# Substitutions in a nanobody against a Nitrospira carrier domain

The target was a carrier domain-containing protein from Nitrospira sp., possibly a single domain of a larger protein. The site was largely helical, with hydrophobic side chains lying among serines and acidic residues.

Target sequence: MVNNAIEERVREIILERVPKSRKEGLGSTDQLLSGGLLDSLGILDVVTILEQTFDLTVDDEELVPENFESIESISAFIHKKRGAAESGPSKDV

Starting nanobody: QVQLQESGGGLVQAGGSLRLSCAVSGSISSILLMGWYRQAPGKQREFVASIFRVGTALYRDSVKGRFTISRDNAKNTVYLQMNSLKPEDTAVYYCNAEARPRPGSRTLENYWGQGTQVTVSS

Computed backbone of the complex, before any changes:
């Protein structure tokens, strides 16, 4: 499940880090890793910014291509991480 | 202290092969990505190949099909098998490790080797 606010923020982060020629028309399911849009330093940079932006930690086991291959995959991963954190503590109104 | 030791560089004729190795030693919690970058004189450093802990590899387009990256997690060592070498592959090749220095650290650190020269003569 994709949250629009999460996906829009993820899209902004990714668009700043892919080649300019590849930014136009970049879809939420386009392959960032196997499609060559990010190299390993780009992946590190993205992970660092996601951890800061969404106040989360990517566990070692979670840094796998399935979680970071696309904007949609990253967004779903963030949603899952935040849902787990919010489920733990009671959310006050 | 974390140290990266490259080996396997040298001089080779075009069409030849070389195998680079890089061992990571020192106090480090986990190595998430290992890989290789290269830099020719007067040019910017460029990505060559990288490999996740789970074994999935990423390659620069110009080396796909010619280069193969692999890693041995037990030895914290990454390898780059370079086949069908071209003069354009001539560069200093740098080993890179992307890792967390301590358990539970939110910090991801880059560690770099000193580089090994690869020279491909025409």
């Amino acid at each position: 499940m994709v949250n629009n606010a999460i996906e829009e923020r993820v899209r902004e982060i990714i668009l700043e880090r892919v080649p300019k020629s590849r930014k136009e028309g970049l879809g939420s399911t386009d392959q960032l890793l196997s499609g060559g849009l990010l190299d390993s330093l780009g992946i590190l940079d993205v992970v660092t910014i996601l951890e800061q932006t969404f106040d989360l930690t990517v566990d070692d086991e979670e840094l796998v291509p399935e979680n970071f291959e696309s904007i949609e995959s990253i967004s779903a991963f963030i949603h899952k991480k935040r849902g787990a954190a919010e489920s733990g503590p009671s959310k006050d109104v | 202290q974390v140290q990266l030791q490259e080996s396997g560089g040298g001089l080779v004729q075009a069409g030849g092969s070389l195998r680079l190795s890089c061992a990571v030693s020192g106090s480090i919690s986990s190595i998430l990505l290992m890989g290789w970058y290269r830099q020719a004189p007067g040019k910017q450093r460029e990505f060559v190949a990288s490999i996740f802990r789970v074994g999935t590899a990423l390659y620069r387009d110009s080396v796909k099909g010619r280069f193969t990256i692999s890693r041995d997690n037990a030895k914290n060592t990454v390898y780059l098998q370079m086949n069908s070498l071209k003069p354009e592959d001539t560069a200093v090749y740098y080993c890179n490790a992307e890792a967390r220095p301590r358990p539970g650290s939110r910090t991801l650190e880059n560690y770099w080797g000193q580089g090994t020269q690869v020279t491909v003569s025409s």

Residues are numbered sequentially along each chain, not by an antibody scheme. All structures and binding changes were computed, and none was measured at the bench. Each mutant was built from and compared with the current lead, initially the starting nanobody, and its substitutions were kept only if it was predicted to bind better.

## 1. S30N and L58V

The S30N/L58V mutant was predicted to bind more loosely than the current lead. In CDR1, Asn30 kept the serine's hydrogen bond to target Asp60. In CDR2, Val58 still met target Leu33 and added Ser34 and Pro65. However, binder Arg100 and Arg106 lost their salt bridges to target Glu51 and Asp55, respectively. Those losses may explain the result, though neither substitution could be singled out.

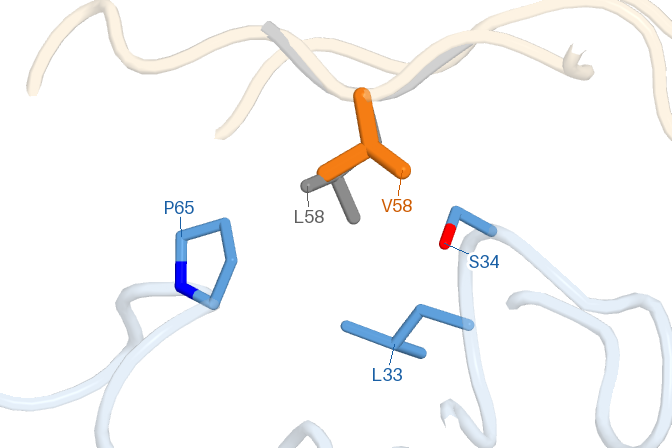
L58V beside target Leu33, Ser34 and Pro65, with the old binder laid onto the new pose, the old side chain gray, the new one orange and target residues blue. Throughout, dashed lines are the polar contacts of just the one model drawn; only those that persist from model to model count as bonds in the text.

## 2. T56V and E98W

With T56V and E98W, predicted binding suffered. Val56 in CDR2 lay against target Pro65, as threonine had. In CDR3, Trp98 touched target Leu41 and Leu44 but gave up the glutamate's hydrogen bond to Ser40. Framework Tyr37 also lost its hydrogen bonds to target Ser40 and the Leu41 backbone. The bulky indole plausibly disrupted this polar cluster, but it was not tested alone.

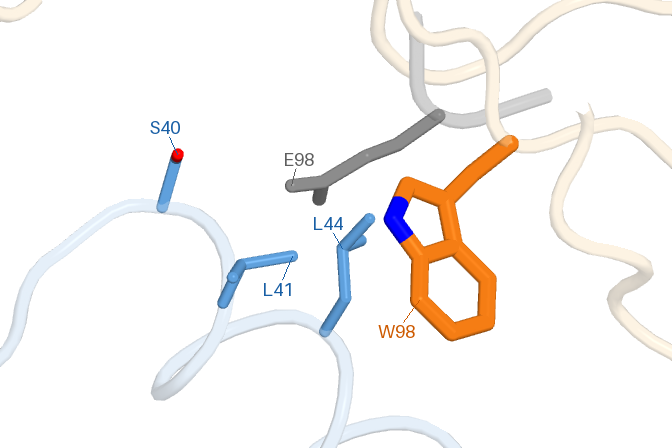
E98W with target Ser40, Leu41 and Leu44.

## 3. F52W

Here F52W lowered predicted binding. The larger CDR2 ring kept the phenylalanine's contacts with target Leu33, Leu63 and Pro65 and also reached Ile43 and Val64. Binder Glu98, however, lost its hydrogen bond to target Ser40. In this background, the extra hydrophobic contact apparently did not repay that loss.

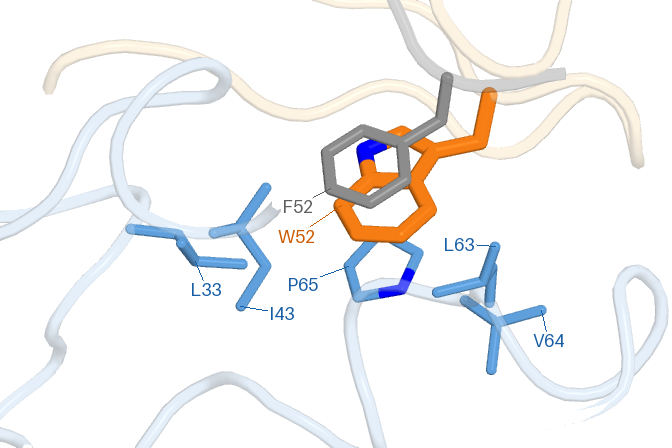
F52W among target Leu33, Ile43, Leu63, Val64 and Pro65.

## 4. R106L

When R106L was made, the binder was expected to bind far worse. Arg106 in CDR3 had formed a salt bridge with target Asp55 and a hydrogen bond with Thr57, neither of which a leucine side chain can supply. The mutant could not be placed reliably on the target, so the importance of those bonds remained an inference.

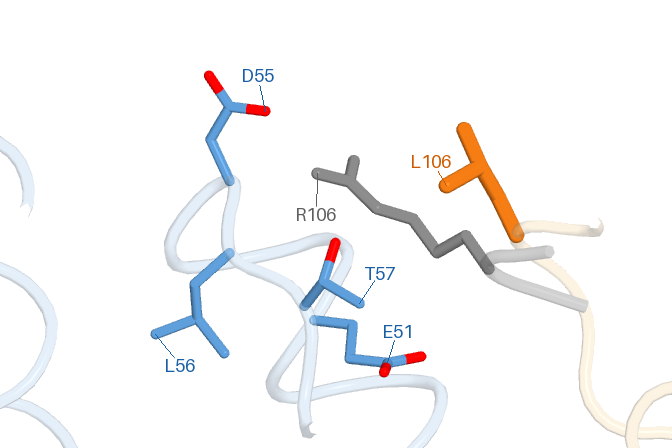
R106L with target Glu51, Asp55, Leu56 and Thr57.

## 5. S30K

For S30K, predicted affinity was compromised. Binder Ser30 had hydrogen-bonded to target Asp60, whereas the lysine only grazed Asp60 and Glu61. A positive charge near acidic residues was evidently not enough, perhaps because the long, flexible side chain formed no salt bridge to replace the lost bond.

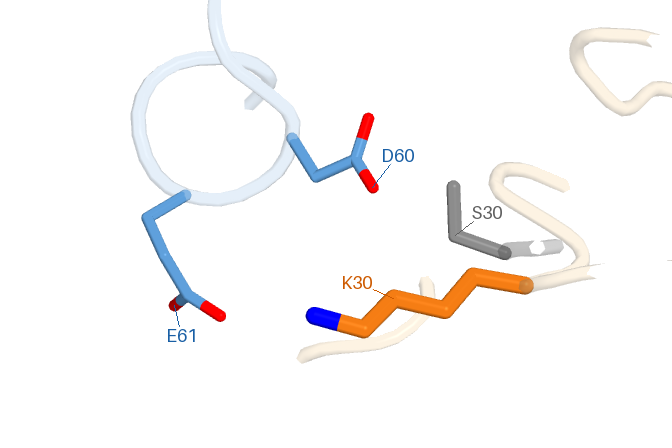
S30K with target Asp60 and Glu61.

## 6. L32E

The prediction for L32E was a large reduction in binding. Leu32 in CDR1 had rested against target Asp60 and Leu63, and the mutant gave no trustworthy model of the complex. A carboxylate here would probably be repelled by the aspartate and be costly to bury beside the leucine.

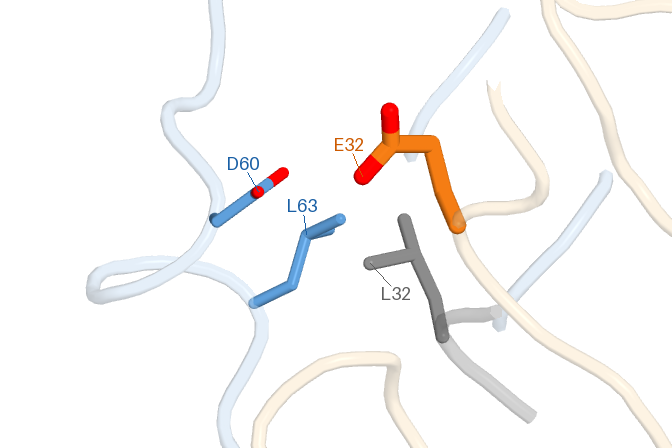
L32E with target Asp60 and Leu63.

## 7. L108T

L108T was modelled as a looser binder than the current lead. Leu108 in CDR3 had covered target Leu44 and Val47, while the shorter, polar threonine held no consistent contact. Binder Arg106 also took over from Arg100 the bonds to target Glu51 and the Val58 backbone. This suggested that the leucine both buried hydrophobic surface and helped position the loop.

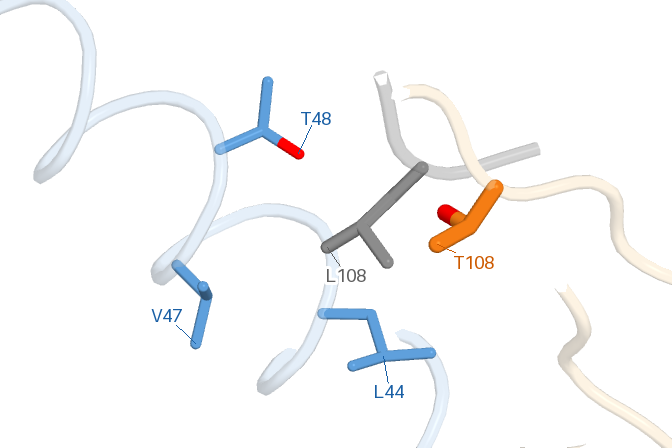
L108T with target Leu44, Val47 and Thr48.

## 8. L32F

With L32F, predicted binding improved. Phe32 kept the leucine's contact with target Leu63 but no longer touched Asp60, and binder Glu98 gained a hydrogen bond to the target Leu41 backbone. An aromatic ring may suit this hydrophobic spot, although its own contacts did not explain the gain. This mutant became the current lead.

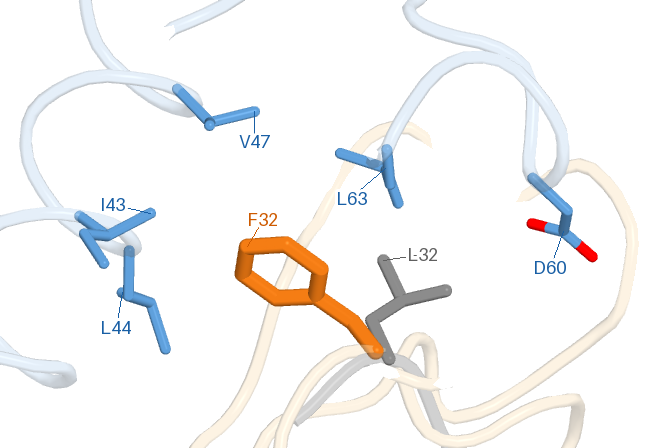
L32F with target Ile43, Leu44, Val47, Asp60 and Leu63.

## 9. F32W and V54I

Here F32W and V54I together lowered predicted binding sharply. Trp32 extended beyond target Leu63 to Ile43 and Val47, while Ile54 in CDR2 added Pro65 to the valine's contact with Val64. Binder Leu33, meanwhile, lost target Ile43. The indole may have crowded out its neighbor, but the two enlargements were not separated.

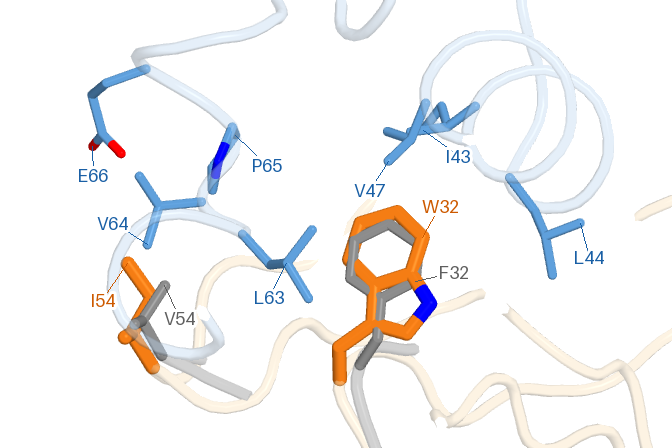
F32W and V54I with target Ile43, Leu44, Val47, Leu63, Val64, Pro65 and Glu66.

## 10. V54D

With V54D in place, the binder was expected to bind worse. Binder Val54 had sat against target Val64, whereas the aspartate only brushed Val64 and Pro65. Binder Phe52 also lost contact with target Leu33. A charged group was probably a poor match for this nonpolar surface.

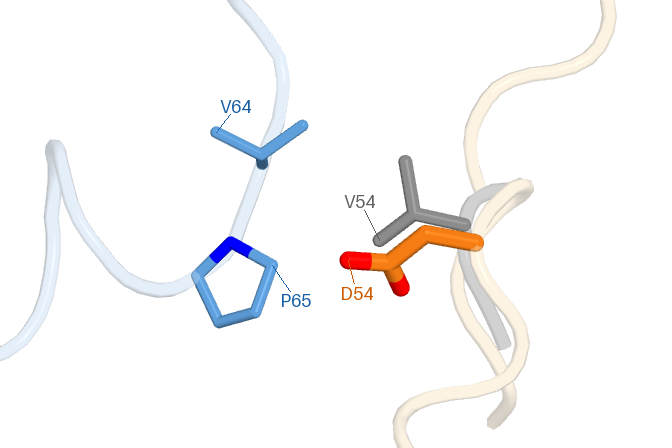
V54D with target Val64 and Pro65.

## 11. R106W

For R106W, predicted affinity was severely compromised. In the current lead, binder Arg106 formed a salt bridge with target Asp55 and hydrogen bonds with Thr57 and the Leu56 backbone. Tryptophan merely skimmed Glu51, Leu56 and Thr57, and binder Ser50 lost a hydrogen bond to target Ser40. As with leucine, hydrophobic bulk seemed unable to replace the arginine's charge and hydrogen-bond donors.

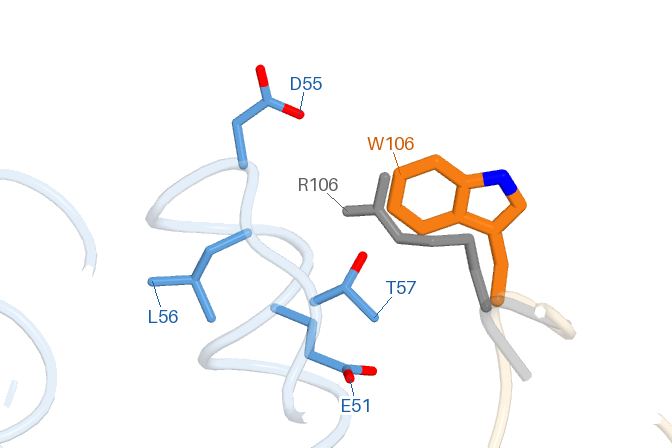
R106W with target Glu51, Asp55, Leu56 and Thr57.

## 12. F52W

Revisited in the Phe32 background, F52W was predicted to enhance binding. Trp52 added target Ile43 to the phenylalanine's contacts with Leu33, Leu63, Val64 and Pro65, and binder Phe32 gained target Leu44. Binder Ser50 lost its hydrogen bond to target Ser40, but this time Glu98 kept its own.

Only L32F distinguished this mutant from the third, so the value of the tryptophan appeared to depend on residue 32. The mutant became the current lead, carrying L32F and F52W.

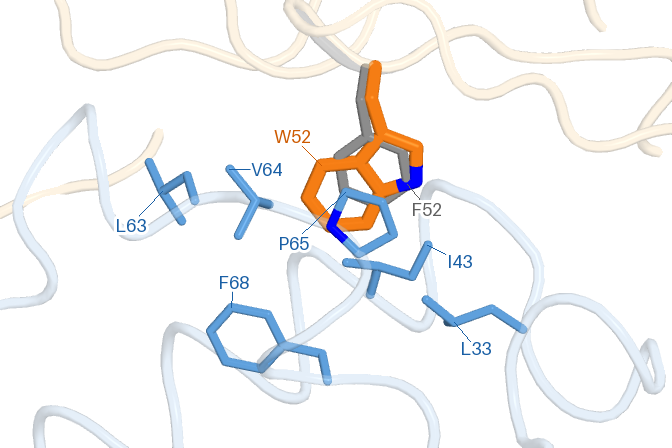
F52W with target Leu33, Ile43, Leu63, Val64, Pro65 and Phe68.

## 13. L33I

L33I was modelled as a far looser binder than the current lead. The CDR1 leucine had touched target Ser40 and Ile43, but isoleucine reached only Ser40. Binder Phe32 lost target Leu44, and binder Tyr37 lost a hydrogen bond to target Asp39. A new salt bridge from binder Arg100 to target Asp60 did not compensate. Since the two isomers are similarly hydrophobic, branching nearer the backbone was the likely problem.

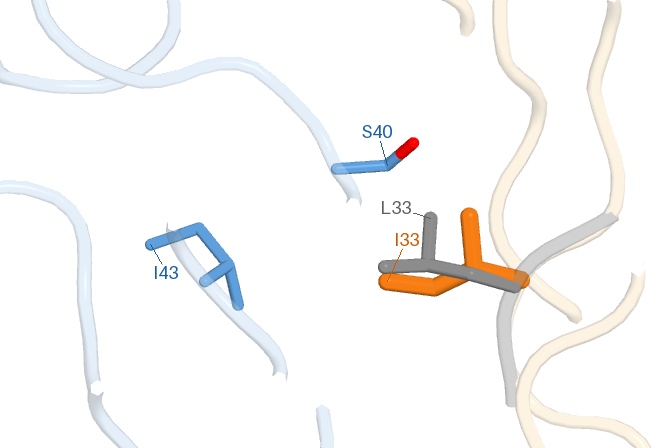
L33I with target Ser40 and Ile43.

## 14. V54D

With V54D, now alongside Trp52, predicted binding suffered. Binder Val54 had contacted target Val64 and Pro65, and the aspartate retained only Pro65. Binder Phe32 also slipped away from target Leu44. In both backgrounds, the surface around target Val64 seemed to prefer a nonpolar partner.

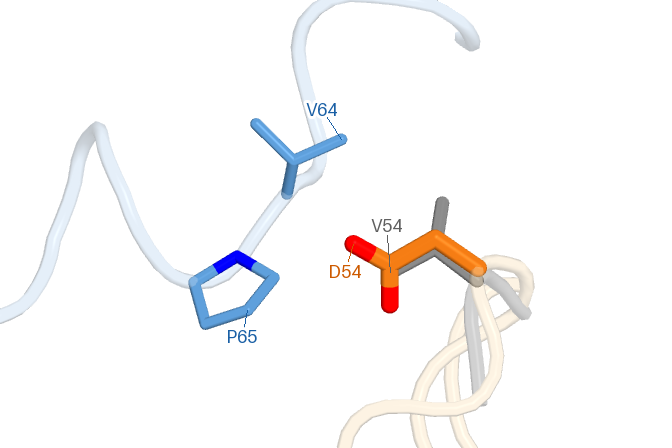
V54D beside target Val64 and Pro65.

## 15. E98Q and R100T

Here E98Q and R100T lowered predicted binding greatly. Gln98 hydrogen-bonded to the backbone of target Ser40 but lacked the glutamate's packing against Ser40 and Leu44. Thr100 had no lasting contact, where arginine had bonded to target Glu51 and the Val58 backbone. Binder Phe32 and Leu33 also lost target Leu44 and Ile43, respectively. Removing both CDR3 charges probably unsettled the wider interface, though each substitution's share was unknown.

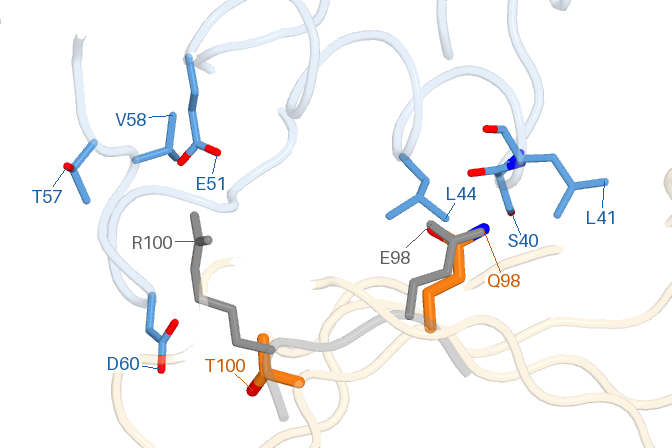
E98Q and R100T with target Ser40, Leu41, Leu44, Glu51, Thr57, Val58 and Asp60.

## 16. E98L

When E98L was made, the binder was expected to bind much worse. Leu98 kept contact with target Leu44 but could not reproduce the hydrogen bond to Ser40. Binder Phe32 lost target Leu44, binder Leu33 lost target Ile43, and binder Tyr37 lost its bond to target Asp39. New bonds from binder Asn96 to target Ser40 and binder Arg100 to target Asp60 did not make up the difference. This single substitution suggested that the glutamate helped hold the surrounding contacts in place.

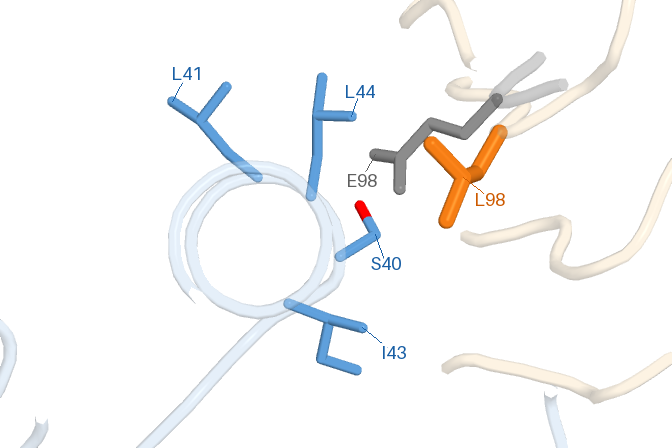
E98L with target Ser40, Leu41, Ile43 and Leu44.

## 17. T56K and L58A

For T56K with L58A, predicted affinity was improved. Lys56 kept the threonine's contact with target Pro65 and added a salt bridge to Glu69. Ala58 still touched target Leu33 and gained Ser34, while binder Leu33 also came against target Leu33. The charge pair and a closer fit allowed by alanine were both plausible contributors, but neither was isolated. Both substitutions were kept.

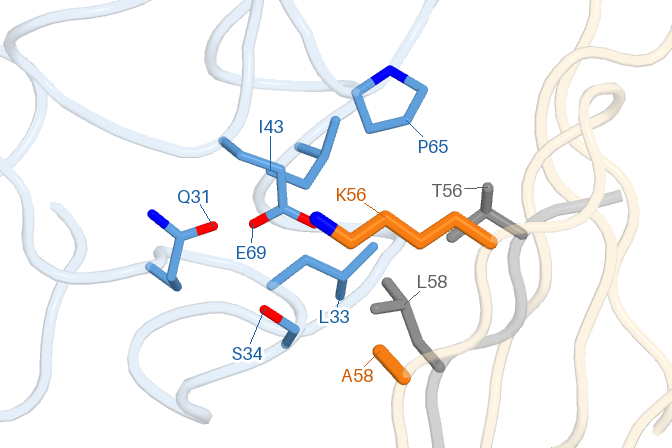
T56K and L58A with target Gln31, Leu33, Ser34, Ile43, Pro65 and Glu69.

## The resulting design

The best design overall carried L32F, F52W, T56K and L58A. It was predicted to bind far better than the starting nanobody, with a confidently modelled interface.

Final nanobody: QVQLQESGGGLVQAGGSLRLSCAVSGSISSIFLMGWYRQAPGKQREFVASIWRVGKAAYRDSVKGRFTISRDNAKNTVYLQMNSLKPEDTAVYYCNAEARPRPGSRTLENYWGQGTQVTVSS

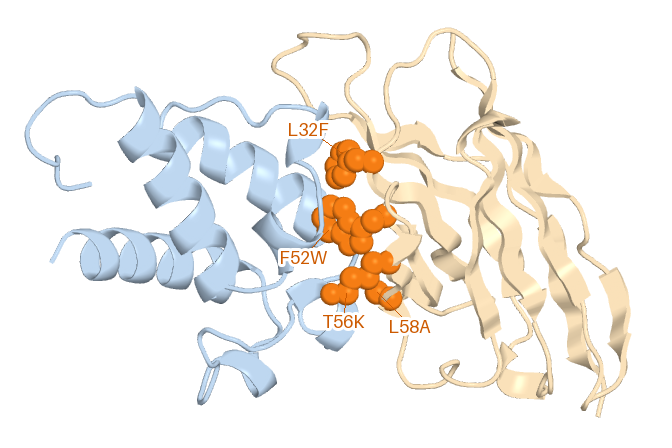
The whole final complex, with the target pale blue, the binder pale orange and side chains that differ from the start shown as orange spheres.

## What the predictions favored for this target

The predictions favored closely fitted hydrophobic side chains over target Leu33, Ile43, Leu44, Val47 and Leu63 through Pro65. On the binder, these were phenylalanine at 32, leucine at 33 and 108, valine at 54, and tryptophan at 52, the last only alongside Phe32.

Around target Asp39, Ser40 and Leu41, the models favored hydrogen bonds from binder Glu98 and Tyr37, flanked by framework Phe47 and Trp112, which were never varied. Acidic target residues suited basic partners able to reach them: binder Arg100 for Glu51 and Asp60, and binder Lys56, introduced with Ala58, for Glu69. Both of these basic positions were changed only in double mutants. Binder Arg106 was not among the final model's contacts, yet both earlier replacements carried large predicted losses, which argued for keeping it.

The predictions disfavored acidic residues at binder positions 32 and 54, hydrophobic replacements at 98 and 106, lysine at 30, isoleucine at 33 and threonine at 108. Wider contact from a larger side chain was not enough by itself, and the favored designs were those that also preserved the hydrogen bond from binder Glu98 to target Ser40.